# Antibody recognition of a BrnT family toxin

The target is a bacterial BrnT family toxin: MEFEWNPDKAILNLEKHGVSFQEAATVFNDPLSVTFPDPDHSIGESRYVIIGLSSFGQILVIAHTDREGKIRIISARKATRKERKFYEEGS

The starting antibody Fv, numbered sequentially along each chain, is: VH: EVQLVESGGGLVKPGGSLRLSCAASGFTVSSHSMHWVRQTPEKRLEWVATINIRRGKTYFPDSVKGRFTISRDNAKNSLYLQMNSLRAEDTAVYYCARDSSDYGDKRQAAIDVWGQGTTVTVSS VL: DIVMTQTPLSLSVTPGQPASISCKSSQRVEFSAGINILNWYLQKPGQSPQLLIYYVSNRDSGVPDRFSGSGSGTDFTLKISRVEAEDVGVYYCMQQLEIPYTFGGGTKVEIK

Here is the predicted structure of the unmutated complex.
């Protein structure tokens, strides 16, 4: 599994949300993660949202797209209480 | 071919107990969240139980909490609903249901497979 | 609990004509901005329910493109662009955002 991202967005995401894209990438190894299509943001390419558990034990919500077999991480944040309940109750 | 087949329904008196079984084929029952959903005589659908992929984590609505339990037997690839202290309002067709919360990146929170149903009638 | 209200209760449609079914939730069923955990099921006569549309607008595999879903917030719509005889049955919306998971009361679609 290969990842890519804009380095400037990764810096801004870490400043804004306290989540590195390196940690966000570990969510894709969570076998219980849930992926949603995101048609409202799918302009020119398919965009998705994934919720899952990071290697640091955080439940994260990550926006991403598929680019030529690579996962492009767009944003990442900690799940809200409501989102965490959804993940825990459904998985 | 993915298939769910329920069994164990029948006529039972109020206060009685019944155990429903659901045999799964074409997929591994432990790799999905599994549900029981019932359909009343008035054709309303009501969710009654979930067992998630995380071991032993189960969920119920208040209407059946404390009376129903859900379990699975991975060796038999089967799901069960134990119903105790049955009441007339528990009369329904009971469906075994698979959640699309599959292992991997295609997981979706939606029921994607239903069994044929088994009828439970609670009557004096 | 999130109450799901469907209208109309029944619908009689001339073959080839469109049909529209409304589902309104008592609370938002939004997981994240733009993502609503709102699914549609069809129960044909004598059959168990089957998944038709998930997350408002995504058709399940094998579902014809004459079925479409739309909506956001608390107001959702299922449309059938040209009703066929095989579309007869009861349609249910369901939220699976939070426990207890809840269904709408159903909309019966018939051919006249």
């Amino acid at each position: 599994m290969e990842f890519e991202w804009n380095p400037d967005k990764a810096i801004l995401n870490l400043e804004k949300h306290g989540v590195s894209f390196q940690e966000a990438a570990t969510v894709f190894n969570d076998p219980l993660s849930v992926t949603f299509p995101d048609p409202d943001h799918s302009i020119g390419e398919s965009r998705y949202v994934i919720i899952g558990l990071s290697s640091f034990g955080q439940i994260l919500v990550i926006a991403h797209t598929d680019r030529e077999g690579k996962i492009r991480i767009i944003s990442a944040r900690k799940a809200t209480r409501k989102e965490r309940k959804f993940y825990e109750e459904g998985s | 071919e993915v298939q769910l087949v329920e069994s164990g329904g029948g006529l039972v008196k109020p206060g009685g107990s019944l155990r429903l079984s659901c045999a799964a084929s074409g997929f591994t029952v432990s790799s999905h969240s599994m549900h029981w959903v019932r359909q009343t005589p008035e054709k309303r659908l009501e969710w009654v139980a979930t067992i998630n992929i995380r071991r032993g984590k189960t969920y119920f609505p208040d209407s059946v909490k404390g009376r129903f339990t859900i379990s699975r037997d991975n060796a038999k690839n089967s799901l069960y609903l134990q119903m105790n202290s049955l009441r007339a309002e528990d009369t329904a067709v009971y469906y075994c249901a698979r959640d699309s919360s599959d292992y991997g990146d295609k997981r979706q929170a939606a029921i994607d497979v239903w069994g044929q149903g088994t009828t439970v009638t609670v009557s004096s | 609990d999130i109450v799901m209200t469907q209208t109309p209760l029944s619908l009689s449609v001339t073959p080839g004509q469109p049909a529209s079914i409304s589902c309104k939730s008592s609370q938002r069923v939004e997981f994240s901005a733009g993502i609503n955990i709102l699914n549609w099921y069809l129960q044909k006569p004598g059959q168990s329910p089957q998944l038709l549309i998930y997350y408002v607008s995504n058709r399940d595999s094998g579902v014809p493109d004459r079925f479409s879903g739309s909506g956001s917030g608390t107001d959702f719509t299922l449309k059938i662009s040209r009703v066929e005889a095989e579309d007869v049955g009861v349609y249910y919306c369901m939220q699976q955002l939070e426990i207890p998971y809840t269904f709408g009361g159903g909309t019966k679609v018939e051919i006249k």

All structures and binding effects described here are computed, and however reasonable they seem, none has been measured.

## Heavy-chain D99N

Heavy-chain D99, at the start of CDR-H3, has no lasting contact with the target. When it becomes asparagine, predicted affinity rises.

N99 grazes target G90, while heavy-chain R54 gains a hydrogen bond to the backbone of target Y87 and heavy-chain K106 settles against target T35. Removing a negative charge near the target's acidic C-terminal end may be what helps. This variant becomes the parent, the design on which further changes are made and against which they are judged.

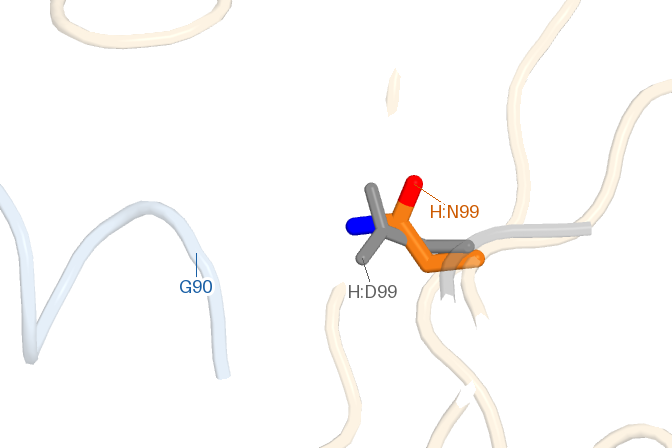
Heavy-chain D99N beside target G90, with the old side chain in gray, the new one in orange and the target in blue. Throughout, dashed lines are the polar contacts of just the one model drawn; the discussion ignores those that don't recur across predictions.

## Heavy-chain A109W

In CDR-H3, heavy-chain A109 rests its methyl group on target F86. With tryptophan in its place, the variant is predicted to bind far worse.

W109 reaches both F86 and G90 of the target, but the bond from heavy-chain R54 to the backbone of target Y87 disappears. The rigid indole may be too bulky to fit without disturbing its neighbours. Alanine stays.

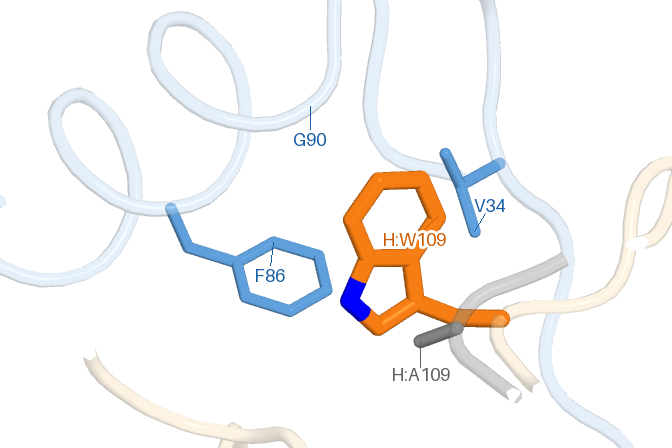
Heavy-chain A109W with target V34, F86 and G90.

## Heavy-chain K106S with light-chain A33H and L97V

Heavy-chain K106 in CDR-H3 lies against target T35 and Y48. Light-chain A33 in CDR-L1 has no consistent partner, and light-chain L97 in CDR-L3 skims target K82 and F86. Together, the three changes are expected to reduce affinity sharply.

The new contacts are all marginal: S106 with target T35 and P37, H33 with target D40, and V97 with target F86. Lost lysine packing is a plausible cause, although the changes cannot be judged separately here. None is kept.

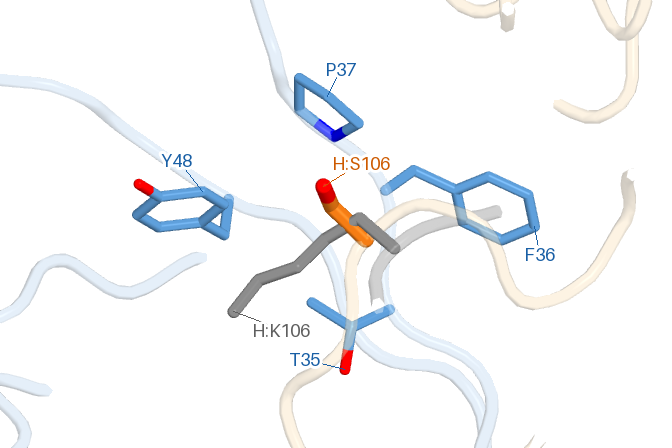
Heavy-chain K106S with target T35, F36, P37 and Y48.

## Light-chain F31L

Light-chain F31, in CDR-L1, occupies a largely hydrophobic patch formed by target F36, I51, E83 and F86. On changing it to leucine, the modelled interaction gets stronger.

L31 retains all those partners, and neighbouring light-chain S32 gains a hydrogen bond to target E83. A smaller nonpolar side chain probably lets the loop seat more comfortably while still covering the patch. F31L joins the parent.

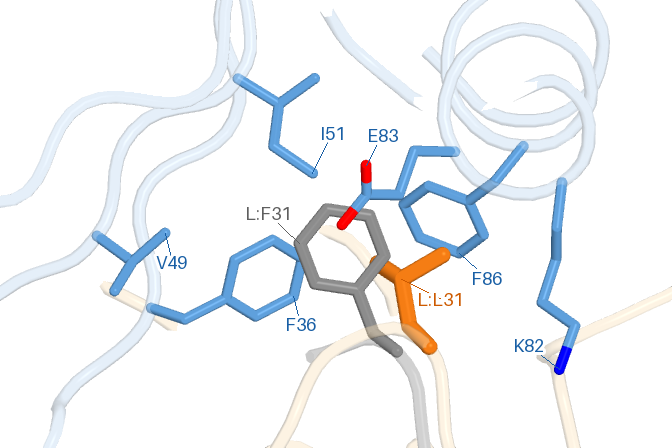
Light-chain F31L among target F36, V49, I51, K82, E83 and F86.

## Heavy-chain R54L, Y59N and K106Y

In CDR-H2, heavy-chain R54 touches target L32, Y87 and E88 and hydrogen-bonds to Y87 and S91, while heavy-chain Y59 leans on target E89. Heavy-chain K106 meets target T35, P37 and Y48. Replacing all three leaves predicted affinity about level.

L54 keeps only target L32, N59 scarcely reaches target E89, and Y106 takes over the lysine's partners. Several hydrogen bonds from CDR-H2 to the target's C-terminal end vanish, so either they contribute little or another effect offsets their loss. The parent is retained.

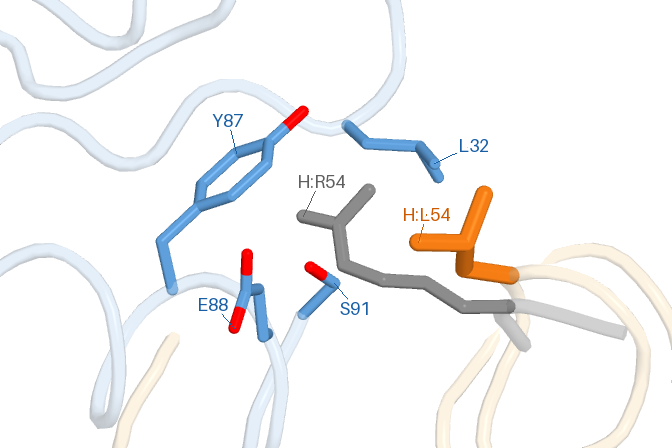
Heavy-chain R54L with target L32, Y87, E88 and S91.

## Heavy-chain S101K, Y103R and G104D

None of these CDR-H3 residues engages the target consistently in the parent. With a charged side chain at each position, the variant comes out ahead in the prediction.

K101 and R103 also lack steady partners, and D104 sits near the like charge of target D66, so their own contacts do not explain the gain. Further along the loop, heavy-chain K106 trades contact with target P37 and Y48 for hydrogen bonds to target S33 and the F28 backbone. Heavy-chain R107 gains one to the backbone of target L32. The benefit may therefore come from a reshaped loop, and all three changes are carried forward.

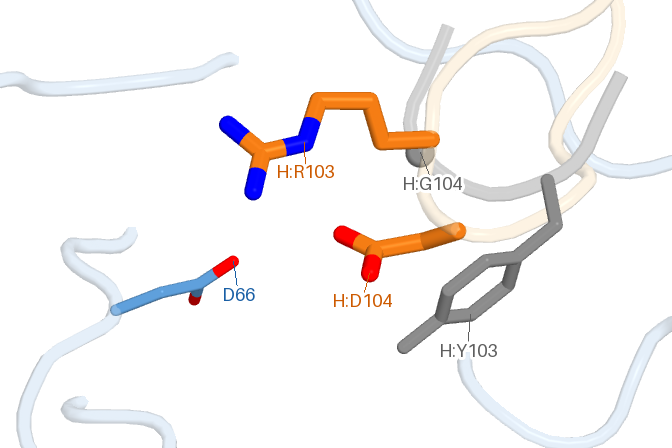
Heavy-chain Y103R and G104D with target D66.

## Heavy-chain R55D, D105S and K106G

Heavy-chain R55 in CDR-H2 and D105 in CDR-H3 have no regular target partners, whereas K106 now bonds to target F28 and S33 and lies along T35. Predicted affinity falls steeply when the three are changed.

D55 remains out of contact, S105 brushes target P31, and G106 makes only faint contact with target P31 and S33. The missing lysine bonds probably matter, but the other changes could contribute too. The variant is set aside.

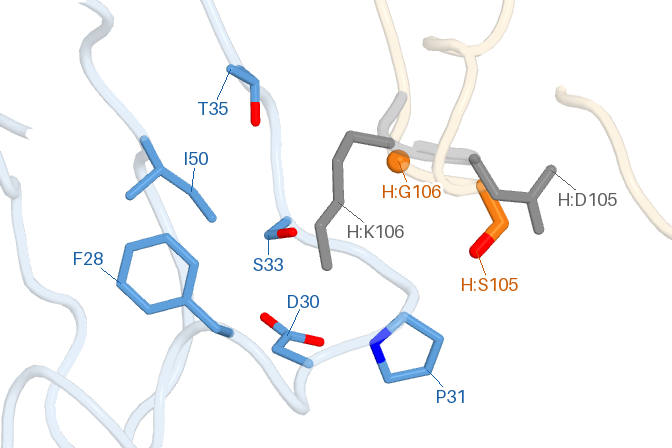
Heavy-chain K106G and D105S with target F28, D30, P31, S33, T35 and I50.

## Heavy-chain K106G

Here heavy-chain K106 alone is changed, removing the side chain that meets target F28, S33 and T35. The variant is predicted to bind worse.

G106 only skims target T35, F36 and P37, and adjacent heavy-chain R107 loses its hold on target L32 and S33. Lysine thus seems to support its neighbour as well as making its own contacts, while glycine may leave the loop too flexible. The loss is smaller than in the preceding variant, suggesting that R55D, D105S or both add harm there. The parent keeps K106.

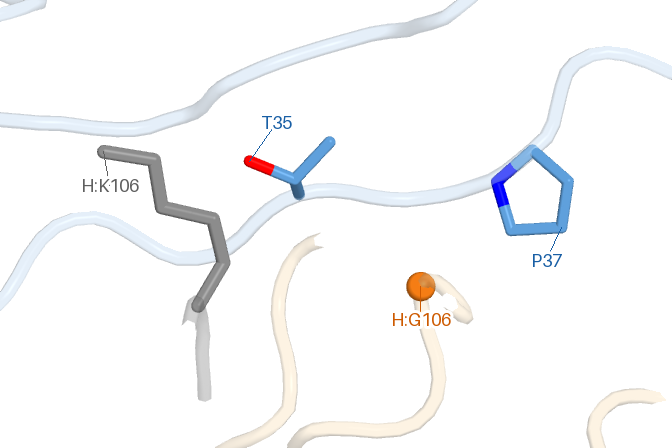
Heavy-chain K106G near target T35 and P37, with the parent superimposed on the new pose.

## Light-chain I35V

Light-chain I35 in CDR-L1 sits against target F36 and V49. Shortening it to valine makes little difference to predicted affinity.

V35 holds target F36 but no longer reaches V49, and light-chain N58 slips off target P37. Those outer contacts appear dispensable while F36 stays covered. Isoleucine remains in the parent.

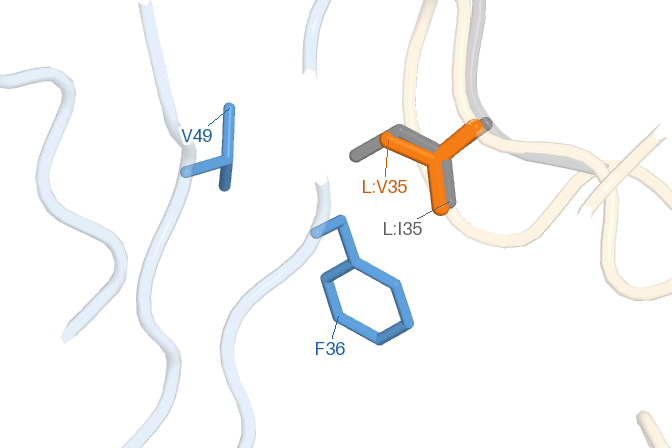
Light-chain I35V with target F36 and V49.

## Heavy-chain R107A

Heavy-chain R107 in CDR-H3 hydrogen-bonds to the backbones of target L32, Y87 and G90, lies across L32 and V34, and pairs its own backbone with that of target S33. With alanine here, the modelled interaction gets weaker.

A107 makes no lasting contact, and heavy-chain K106 also lets go of target F28, S33 and T35. Arginine's length and multiple hydrogen-bond donors apparently let it bridge two separate stretches of the target, and the two basic residues seem to depend on each other. The change is dropped.

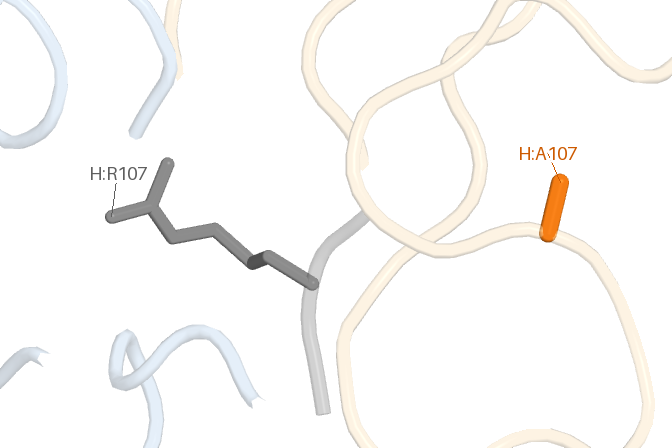
Heavy-chain R107A, with the parent superimposed on the new pose and no target residue near enough to show.

## Heavy-chain N52G

In the parent, heavy-chain N52 of CDR-H2 touches S91, the target's last residue. The glycine variant comes out roughly even in the prediction.

G52 has only glancing contact with target G90 and S91, while heavy-chain Y59 gains a hydrogen bond to the backbone of target E88. This edge of the interface seems able to exchange one contact for another. The parent is unchanged.

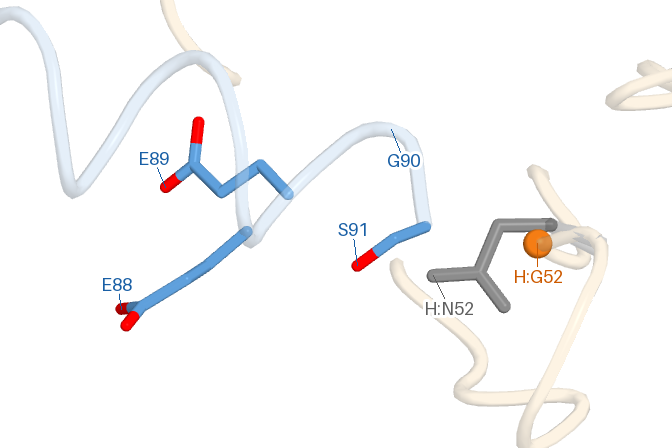
Heavy-chain N52G with target E88, E89, G90 and S91.

## Light-chain N58V

Light-chain N58, in CDR-L2, rests against target P37. Valine is expected neither to enhance nor to reduce affinity appreciably.

V58 just reaches the proline, and heavy-chain K106 loses its packing against target T35. The position is probably too peripheral for a more hydrophobic side chain to bury much surface. Asparagine is kept.

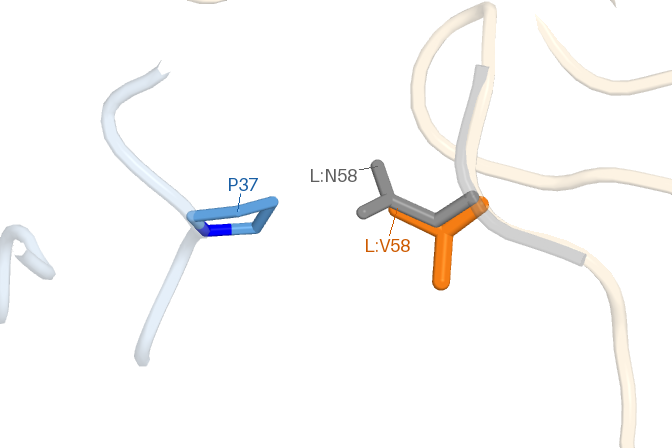
Light-chain N58V beside target P37.

## Light-chain L31R

Light-chain L31 nestles among target F36, I51, K82, E83 and F86. Changing it to arginine puts the variant far behind in the prediction.

No reliable arrangement of the complex emerges, so the new contacts cannot be described. Since both phenylalanine and leucine fit here, the likely problem is burying a charge in a hydrophobic patch, even with target E83 nearby. Leucine stays.

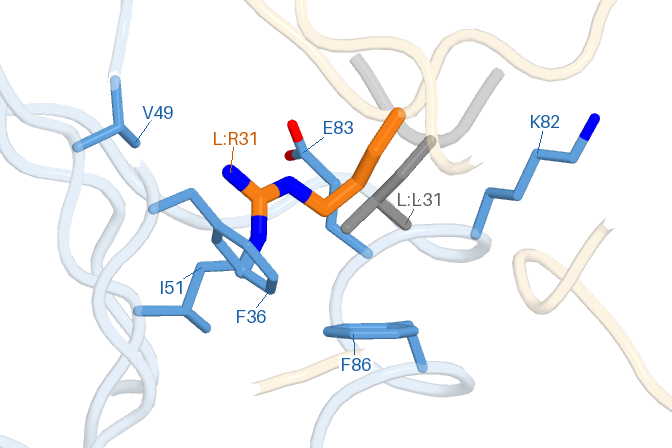
Light-chain L31R with target F36, V49, I51, K82, E83 and F86.

## Light-chain Y55I

Light-chain Y55 in CDR-L2 spans target F36 and P37. Predicted affinity falls when isoleucine replaces it.

I55 touches target F36 alone. Heavy-chain K106 shifts onto target F36 and P37, giving up its bonds to F28 and S33, and heavy-chain R107 loses its bond to target L32. A flat aromatic ring suits the face of a proline, and here it may also help keep CDR-H3 in place. The parent retains tyrosine.

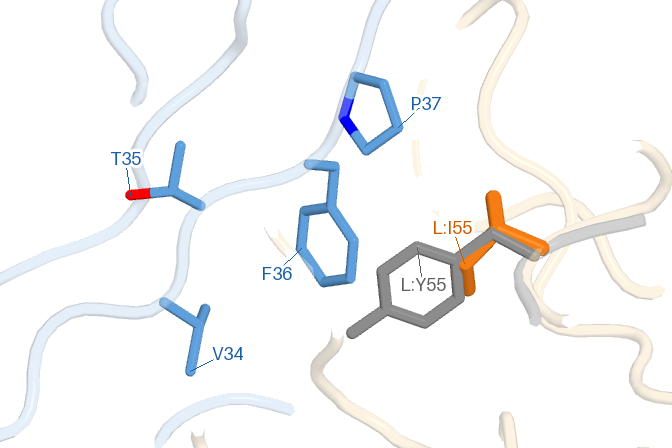
Light-chain Y55I with target V34, T35, F36 and P37.

## Heavy-chain A109W in the current parent

Heavy-chain A109 still touches target F86, but the parent has acquired light-chain F31L and three CDR-H3 changes since tryptophan was first tried. In this setting the change is expected to reduce affinity, though less severely than before.

W109 again meets target F86 and G90, while heavy-chain K106 and R107 lose hydrogen bonds to target F28, S33 and L32. In both settings, the large ring seems to gain local contact at the expense of bonds elsewhere. It is not adopted.

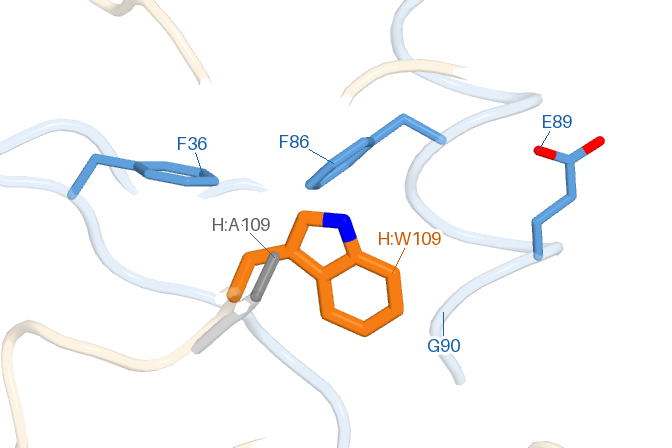
Heavy-chain A109W with target F36, F86, E89 and G90.

## Heavy-chain V29I, K57R and K106G

Heavy-chain V29 in CDR-H1 and K57 in CDR-H2 lack stable target contacts, while K106 engages target F28, S33 and T35. The combined variant is predicted to bind worse.

I29 and R57 find no partners, G106 merely brushes target T35, F36 and P37, and heavy-chain R107 again releases target L32 and S33. This resembles K106G alone, so the glycine probably accounts for the loss. All three changes are discarded.

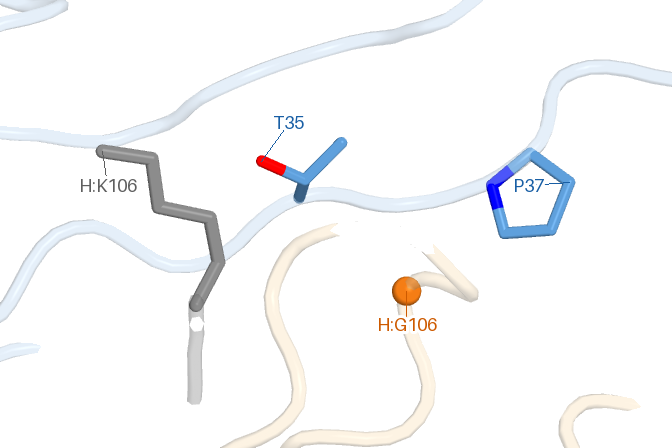
Heavy-chain K106G near target T35 and P37, with the parent overlaid on this variant's pose.

## Heavy-chain A109M

Heavy-chain A109, next to target F86, now becomes methionine. The modelled interaction is about as strong as the parent's.

Like tryptophan, M109 contacts target F86 and G90. Heavy-chain R107 loses its bond to target Y87, but the loop's bonds to target F28, L32 and S33 survive. A flexible side chain can presumably adapt to a space that a rigid ring cannot, though the added contact brings no clear gain. Alanine is retained.

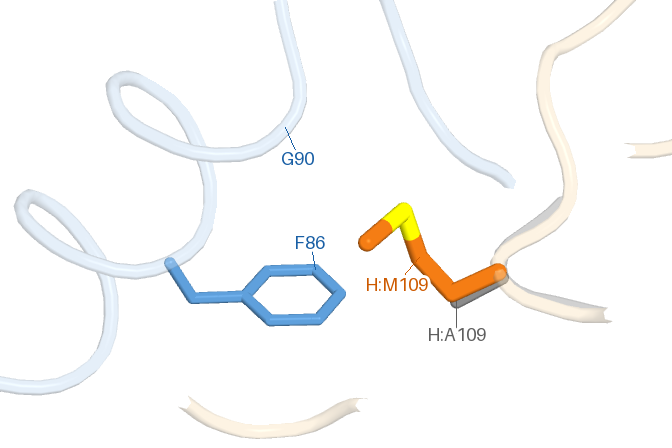
Heavy-chain A109M with target F86 and G90.

## The design with heavy-chain D99N, S101K, Y103R and G104D and light-chain F31L

The best design overall carries these five changes. It is predicted to bind far better than the starting antibody, and its interface is modelled with confidence.

Its sequence is: VH: EVQLVESGGGLVKPGGSLRLSCAASGFTVSSHSMHWVRQTPEKRLEWVATINIRRGKTYFPDSVKGRFTISRDNAKNSLYLQMNSLRAEDTAVYYCARNSKDRDDKRQAAIDVWGQGTTVTVSS VL: DIVMTQTPLSLSVTPGQPASISCKSSQRVELSAGINILNWYLQKPGQSPQLLIYYVSNRDSGVPDRFSGSGSGTDFTLKISRVEAEDVGVYYCMQQLEIPYTFGGGTKVEIK

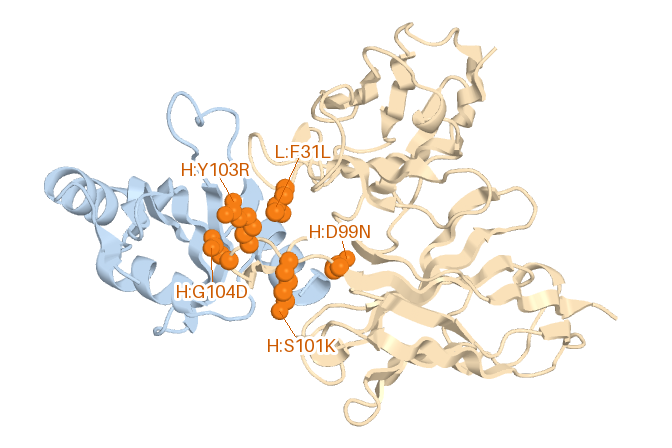
The whole final complex, with the target in pale blue, the antibody in pale orange and the side chains that differ from the start as orange spheres.

## What this target wants from a binder

The predictions favor nonpolar cover for target F36, I51 and F86, supplied largely by light-chain L31, I35 and I37. At light-chain position 31, leucine is preferred to phenylalanine and arginine is strongly disfavored. Nearby, the ring of light-chain Y55 suits target F36 and P37 better than isoleucine does.

They also favor long hydrogen-bond donors at heavy-chain K106 and R107, which reach target F28, L32 and S33 and the C-terminal helix, mostly through backbone atoms. Neutral asparagine at heavy-chain position 99 and the combination of K101, R103 and D104 appear to help indirectly. Heavy-chain N52 and light-chain I35 and N58 tolerate the replacements tried.

The changes to avoid, as modelled, are those that strip the side chain from heavy-chain 106 or 107, put a charge into the hydrophobic patch, or force a bulky ring into heavy-chain 109, where alanine is enough and methionine is tolerated.